# Designing a minibinder for a Rhodococcus AMIN-like domain

The target is an AMIN-like domain-containing protein from Rhodococcus, and the sequence used here may be a single domain of it.

Target sequence: MTDIRIGRHEGFDRVVYELGGTGTPGWRVEYVDEAVQDGSGRSIPMSGNGILQVLIDGSAYPFDSGVEGYAGPNPLPGEPGGVVTEVNGALVFEGVTQSFIGVTRPDLPFTVSSLSGPTRVVVDIAR

Starting minibinder: MSEEELFEKFSEELQELIKEIEKKLEKGELTDEDIARLFEVMKENNSNYGFAFEGGKLIPIKL

In silico complex, binder last:
């Protein structure tokens, strides 16, 4: 994973996971009651009133894939006035990248998709 | 409930928008405005879901 970005858009907040490589990522995105790290079992404190778990898998993301690690802030703070409070994680466990998106409420609608050139996973959360 | 059964329970307005968005998705013409409109229509119809964009389809995800 090479970058994680949060942006404020008309009607929603956008979280972008830039993965690098050319694979087509798999994903699972769901609300969870607690941000529990895979492997360690540790609970991560998250701000806000909801937690969206983002799991990303694909051939481009093994630790030795040649994709540079994310070196930005962790947690990555959301924009003031947005519905995303923070993004925490991007830890790889057994070939799956795990991230948590803090949100202001647990019932916010969202979309998830992928883009190419470079490979990205995009999560938009309704404001 | 199957994805098809869930889709049939959406309001006509939301069903029509989903089909429109799927058409744009297949053509590479989807815009940020389309996504904002999806969220707005869901709110107006009290139909709160996540959607995965996969293979030119919108796959509903329960919140």
């Amino acid at each position: 994973m090479t970058d994680i970005r949060i942006g404020r858009h008309e009607g929603f907040d956008r979280v972008v996971y830039e993965l690098g490589g050319t694979g087509t990522p798999g994903w699972r995105v769901e609300y969870v009651d607690e941000a529990v790290q895979d492997g360690s079992g540790r609970s991560i404190p998250m701000s806000g009133n909801g937690i969206l778990q983002v799991l990303i898998d694909g051939s481009a993301y093994p630790f030795d894939s040649g994709v540079e690690g994310y070196a930005g802030p962790n947690p990555l703070p959301g924009e003031p006035g947005g519905v995303v409070t923070e993004v925490n994680g991007a830890l790889v466990f057994e070939g799956v990248t795990q991230s948590f998106i803090g949100v202001t409420r647990p019932d916010l609608p969202f979309t998830v998709s992928s883009l190419s050139g470079p490979t990205r996973v995009v999560v938009d959360i309704a404001r | 409930m199957s994805e098809e059964e869930l889709f049939e329970k959406f309001s006509e307005e939301l069903q029509e928008l989903i089909k429109e968005i799927e058409k744009k998705l297949e053509k590479g013409e989807l815009t940020d405005e389309d996504i904002a409109r999806l969220f707005e229509v869901m709110k107006e119809n009290n139909s709160n879901y996540g959607f995965a964009f996969e293979g030119g389809k919108l796959i509903p995800i329960k919140l």

The site consists mostly of β-strands. It includes the target's F110–S113 strand and the loop leading into it (D107–P109), along with H9, F12, R14, W27, Y31 and D124–A126. The starting binder sets its third helix (D32, I35, A36, F39) against target F12 and pairs its first strand (F51, F53) with the backbone of target F110 and V112.

All structures and binding effects described here are computed predictions, not measurements. Each step is compared with the baseline, the best design so far.

## 1. N48S/I61F

The predicted binding outcome for N48S/I61F is a loss. In a binder loop, N48 rests against target P109, whereas serine hydrogen-bonds to the backbone of target D107. Position 61, on the second strand, meets target F110 with either side chain. Binder A52 gains target W27 and binder L63 loses target P109. Neither substitution can be blamed separately.

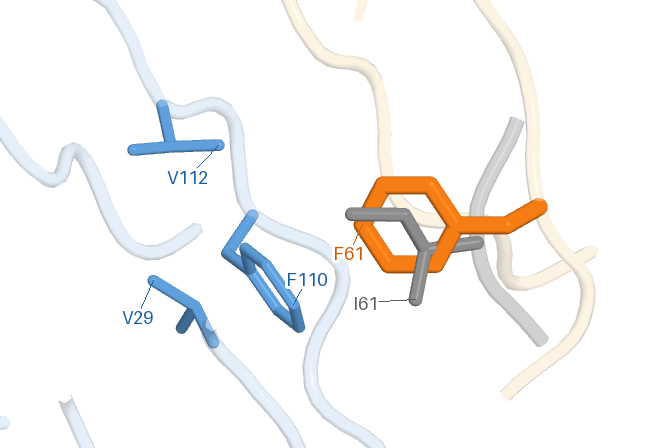
I61F beside target V29, F110 and V112, with the old side chain gray, the new one orange and target residues blue. Each close-up shows one of several predicted models, with close polar atoms joined by dashes; a bond that most other predictions lack is treated as absent in the text.

## 2. S11D/G50S

Here S11D/G50S lowers predicted binding. Binder loop position 11 has no lasting target contact before or after. On the first strand, G50 only grazes target F110, while serine presses against it and hydrogen-bonds to its backbone. However, binder N48 and L63 lose contacts with the target's D107–P109 loop, which may outweigh the new bond.

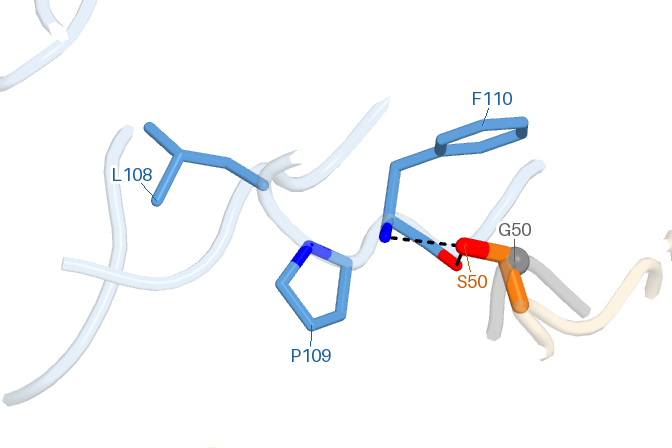
G50S beside target L108, P109 and F110.

## 3. F39T/F51L

Should F39T/F51L be made, recognition of the target is expected to deteriorate sharply. Binder F39 reaches from the third helix to target F12, P109–T111 and D124–A126, while binder F51 supplies backbone hydrogen bonds. The variant cannot be placed reliably on the target. Small, polar threonine probably cannot replace the broad packing of the ring, though F51L may contribute.

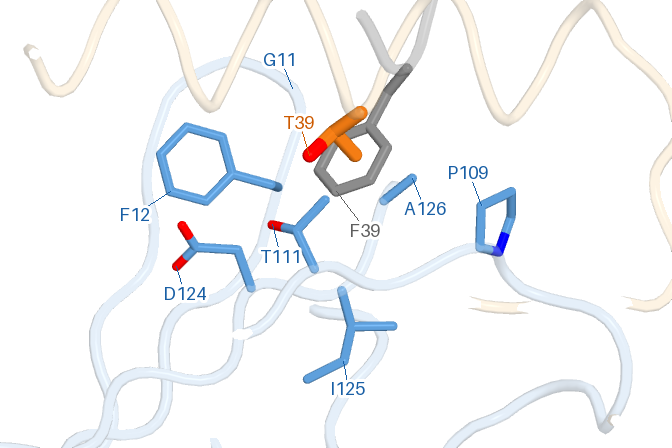
F39T among target F12, P109, T111 and D124–A126.

## 4. I21L/F53L

Against the baseline, the computed outcome for I21L/F53L is a gain, and both substitutions are carried forward. Position 21, in the second helix, stays out of the interface. Leucine at 53 preserves the packing against target T111 and S113 and the backbone bond to target V112, and binder A52 now reaches target W27. A smaller side chain may seat the strand better, but I21L could also be responsible.

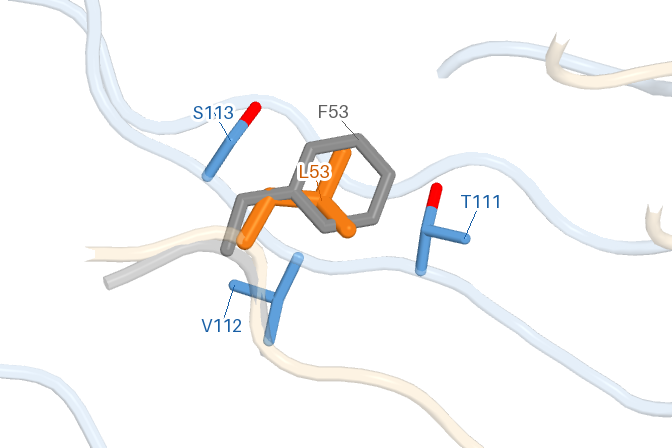
F53L beside target T111, V112 and S113.

## 5. L38I/Y49L

Here L38I/Y49L greatly lowers modelled binding. In the third helix, isoleucine gives up the faint contact of L38 with target T111. Loop position 49 still only skims target P109 and F110. Binder E54 and I61 gain contacts with target W27, while A36, N48 and L63 lose target F12, P109 and D107, respectively. This suggests a shift in how the binder sits.

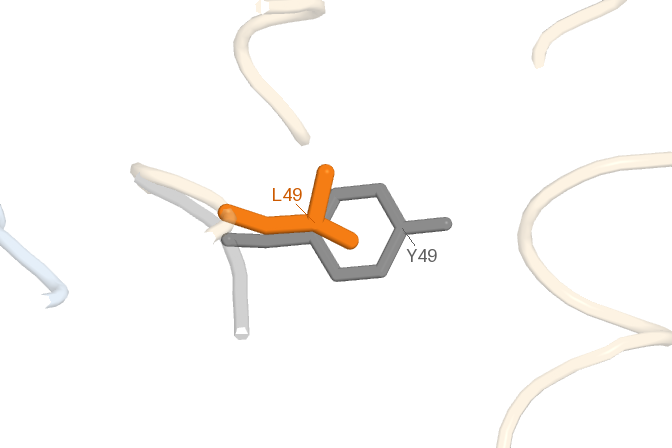
Y49L, with no target residue close enough to draw.

## 6. D32T/G50W

With D32T/G50W, recognition is predicted to deteriorate severely. In the baseline, binder D32 forms a salt bridge with target R14, hydrogen-bonds to target H9 and touches target F12. No dependable bound arrangement emerges for the variant. Threonine removes the charge, and tryptophan may crowd the strand near target F110, so either could be the cause.

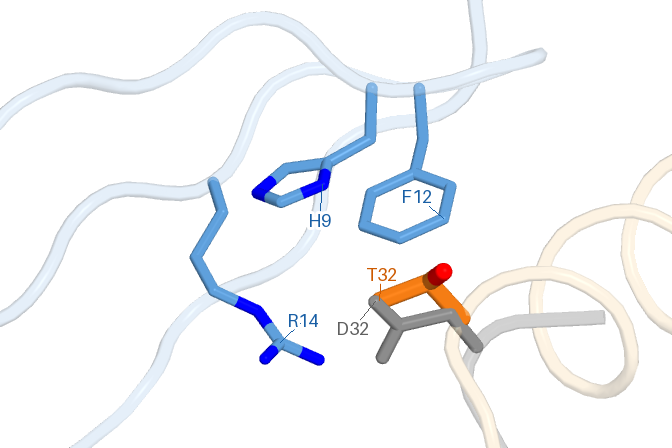
D32T beside target H9, F12 and R14.

## 7. D32Y/Y49V

For D32Y/Y49V, the predicted result is a loss of binding strength. Tyrosine at 32 lies against target H9, F12 and R14 and hydrogen-bonds to the arginine, but cannot form a salt bridge. Position 49 remains marginal, and binder N48 and L63 lose target P109. Charge pairing may matter more than added packing, although Y49V clouds the comparison.

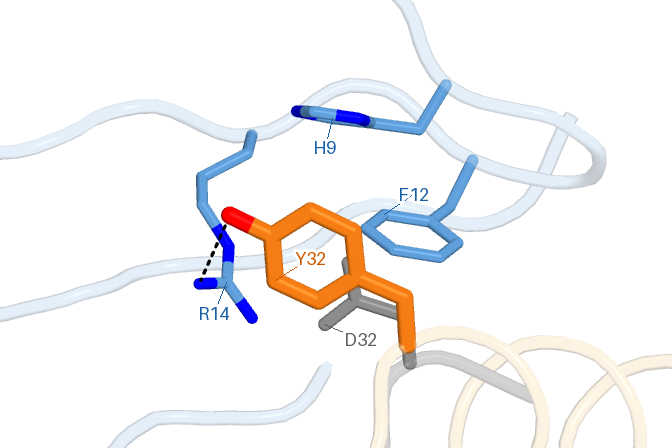
D32Y beside target H9, F12 and R14.

## 8. A52W/L53W

Here A52W/L53W lowers computed binding by a wide margin. Binder position 52 extends its contact from target W27 to V112. Position 53 keeps its backbone bond and its contact with target S113, but loses target T111. Binder N48, E54 and I61 also shed contacts, suggesting that adjacent tryptophans are too bulky for the paired strand.

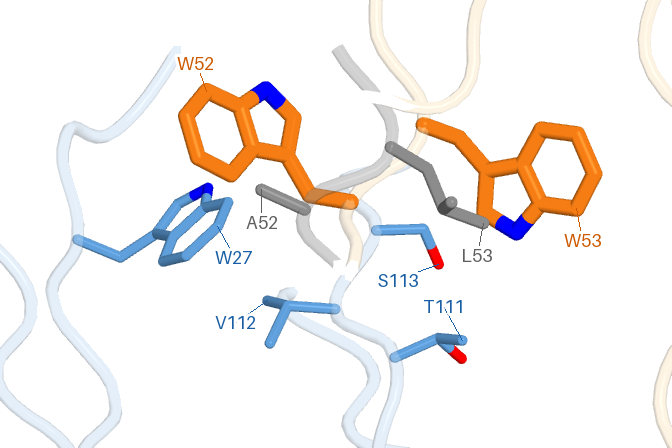
A52W and L53W beside target W27 and T111–S113.

## 9. I35Y/F39T

Should I35Y/F39T be made, recognition is expected to be far poorer. Binder I35 and F39 lie a helical turn apart, and both cover target F12 and D124. The variant's position on the target is uncertain. As in step 3, removing the F39 ring is a plausible cause, but again it is not the only change.

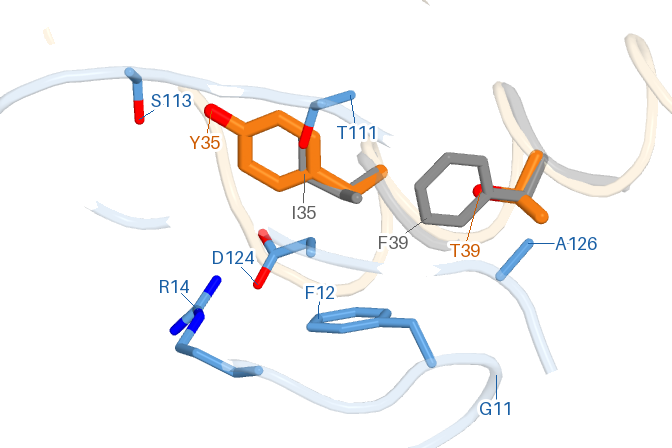
I35Y and F39T laid onto the earlier design's pose, near target F12, R14, T111, S113, D124 and A126.

## 10. L38T/A52M

The modelled outcome for L38T/A52M is a large loss. In the baseline, binder L38 brushes target T111 and binder A52 rests on target W27. The variant yields no trustworthy complex, so contacts cannot explain the result. Threonine, which is β-branched like the isoleucine in step 5, may unsettle the helix, or methionine may crowd the strand.

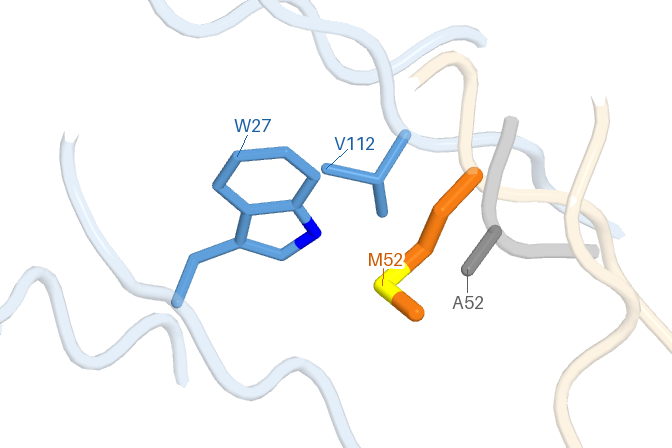
A52M beside target W27 and V112.

## 11. G50N/K62P

Here G50N/K62P reduces predicted binding. Like serine, asparagine at 50 adds packing and a hydrogen bond to the backbone of target F110. Loop position 62 stays clear of the target. Binder I61 gains target W27, but A36, N48 and L53 lose target F12, P109 and S113, respectively, so the local bond seems to carry a wider cost.

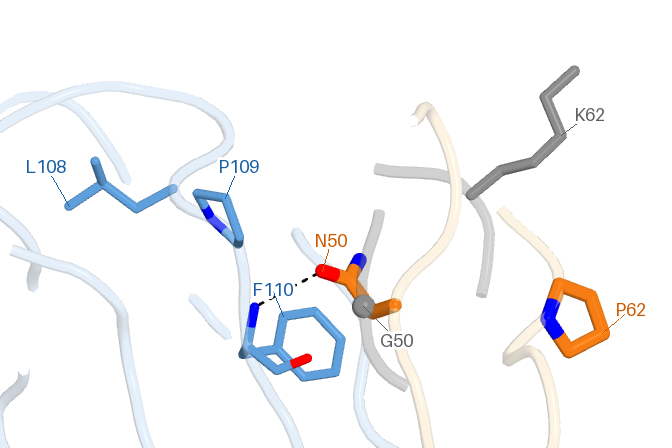
G50N and K62P with target L108, P109 and F110.

## 12. F39M/A52V

If F39M/A52V is introduced, recognition is predicted to weaken. Methionine retains much of the hydrophobic contact of F39 but misses target P109 and T111. Valine at 52 touches target V112 as well as W27, while binder E54 and L63 lose target W27 and P109, respectively. A flexible chain may fill the space at 39 less well than a ring, though valine could share the blame.

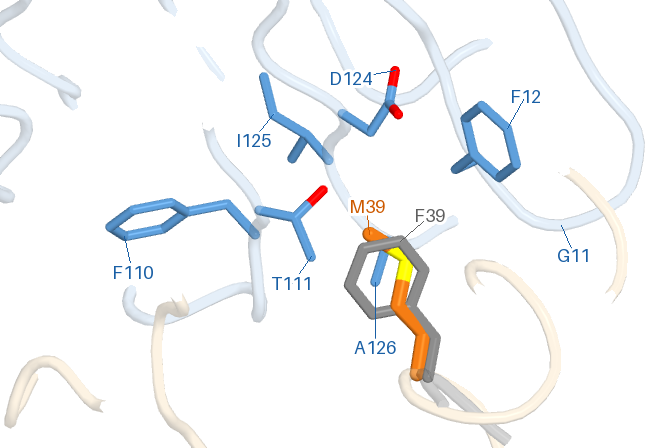
F39M among target F12, F110, T111 and D124–A126.

## 13. Y49S

Relative to the baseline, the predicted outcome for Y49S is a gain, and it is carried forward with I21L/F53L. Both side chains only skim target P109 and F110, and binder N48 and L63 lose target P109, so the contacts do not explain the improvement. A small polar residue may suit this loop better than tyrosine, leucine or valine.

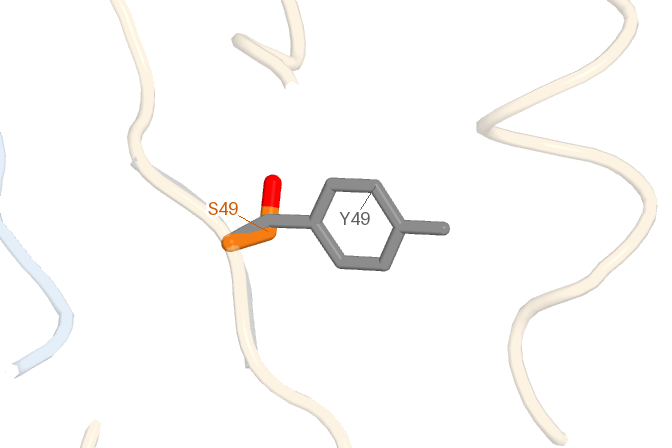
Y49S, with no target residue near enough to show.

## 14. G50N

Here G50N alone strongly lowers computed binding. Asparagine again touches target F110 and bonds to its backbone. Binder D32, K43 and I61 gain contacts, but A36, L53 and L63 lose their packing against target F12, T111 and Y31, respectively. Glycine probably allows a close fit that a side chain disturbs.

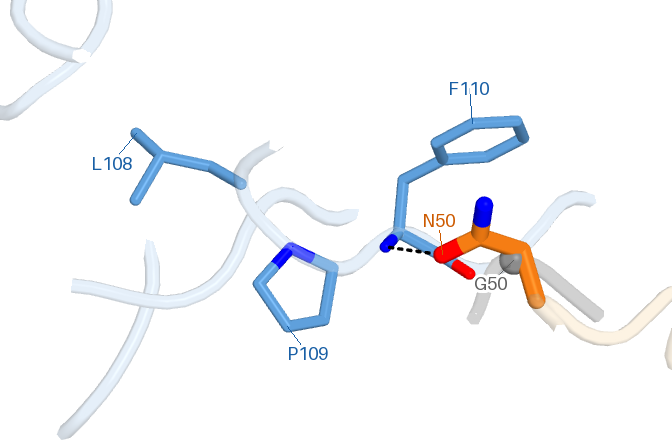
G50N beside target L108, P109 and F110.

## 15. L63Q

Should L63Q be made, recognition is expected to deteriorate. The binder's terminal leucine nestles against target Y31, D107 and F110, whereas glutamine finds no stable partner. Binder D32 and K43 gain hydrogen bonds while I35 and A36 lose some packing. The target's aromatic patch appears to need a nonpolar side chain.

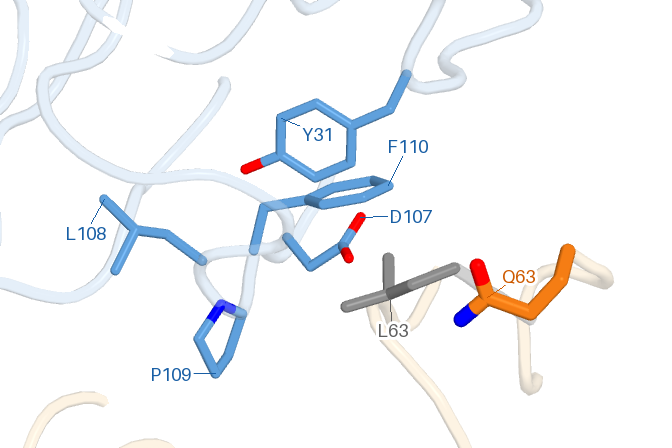
L63Q beside target Y31 and D107–F110.

## 16. I35Y/F51M

The computed binding outcome for I35Y/F51M is a large loss. Tyrosine at 35 keeps target F12 but loses target D124, while methionine at 51 preserves the backbone pairing. Despite some new contacts from binder D32 and K43, the salt bridge to target R14 disappears, as does some packing by binder A36 and L53. Tyrosine may displace the helix, though its effect is not isolated.

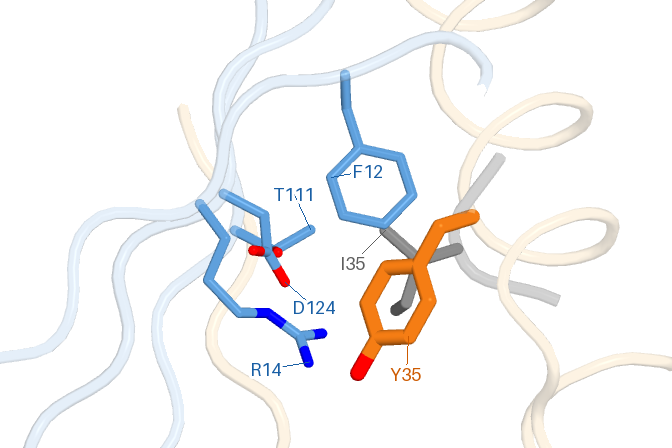
I35Y beside target F12, R14, T111 and D124.

## 17. E16Q

Here E16Q keeps predicted binding about steady, and the baseline is retained. Position 16 lies in the binder's second helix and has no persistent target contact with either side chain, which probably explains why removing its charge matters little.

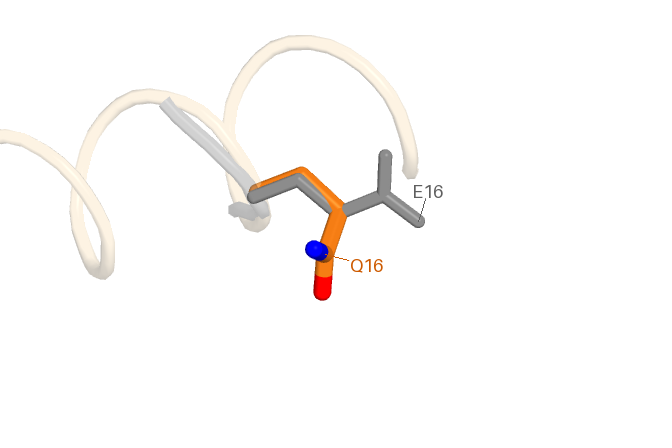
E16Q, with no target residue close enough to draw.

## What the target wants from a binder

The best design carries I21L/Y49S/F53L. It is predicted to bind better than the start, with a confidently modelled interface.

Final sequence: MSEEELFEKFSEELQELIKELEKKLEKGELTDEDIARLFEVMKENNSNSGFALEGGKLIPIKL

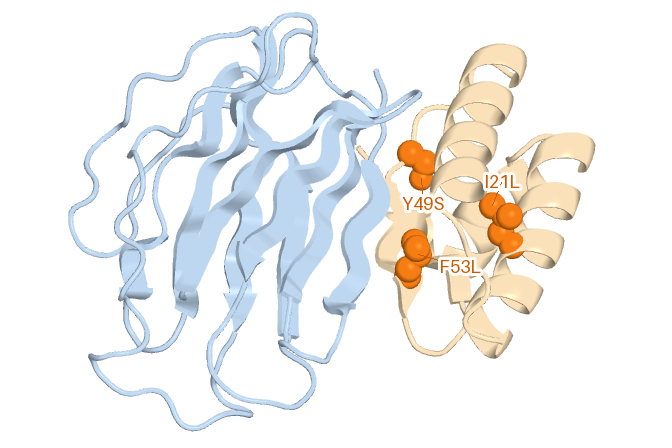
The final complex, with the target pale blue, the binder pale orange and side chains that differ from the start as orange spheres.

The predictions favor a helix that covers target F12, together with a strand whose positions 51 and 53 pair with the backbone of target F110 and V112. On the binder's helix, they favor aromatic F39, aliphatic I35 and an acidic D32 opposite target R14. On its strand, they favor glycine at 50, a small residue at 52 and leucine at 53. Nonpolar binder residues I61 and L63 cover target F110, with L63 also reaching target Y31, and serine suits loop position 49.

The clearest things to avoid are asparagine at 50 and glutamine at 63, each unfavorable alone. Paired substitutions also argue, less directly, against threonine or methionine at 39, tyrosine at 35, a neutral residue at 32, β-branching at 38 and extra bulk at 52 and 53. In these models, a new hydrogen bond seldom makes up for disturbed packing.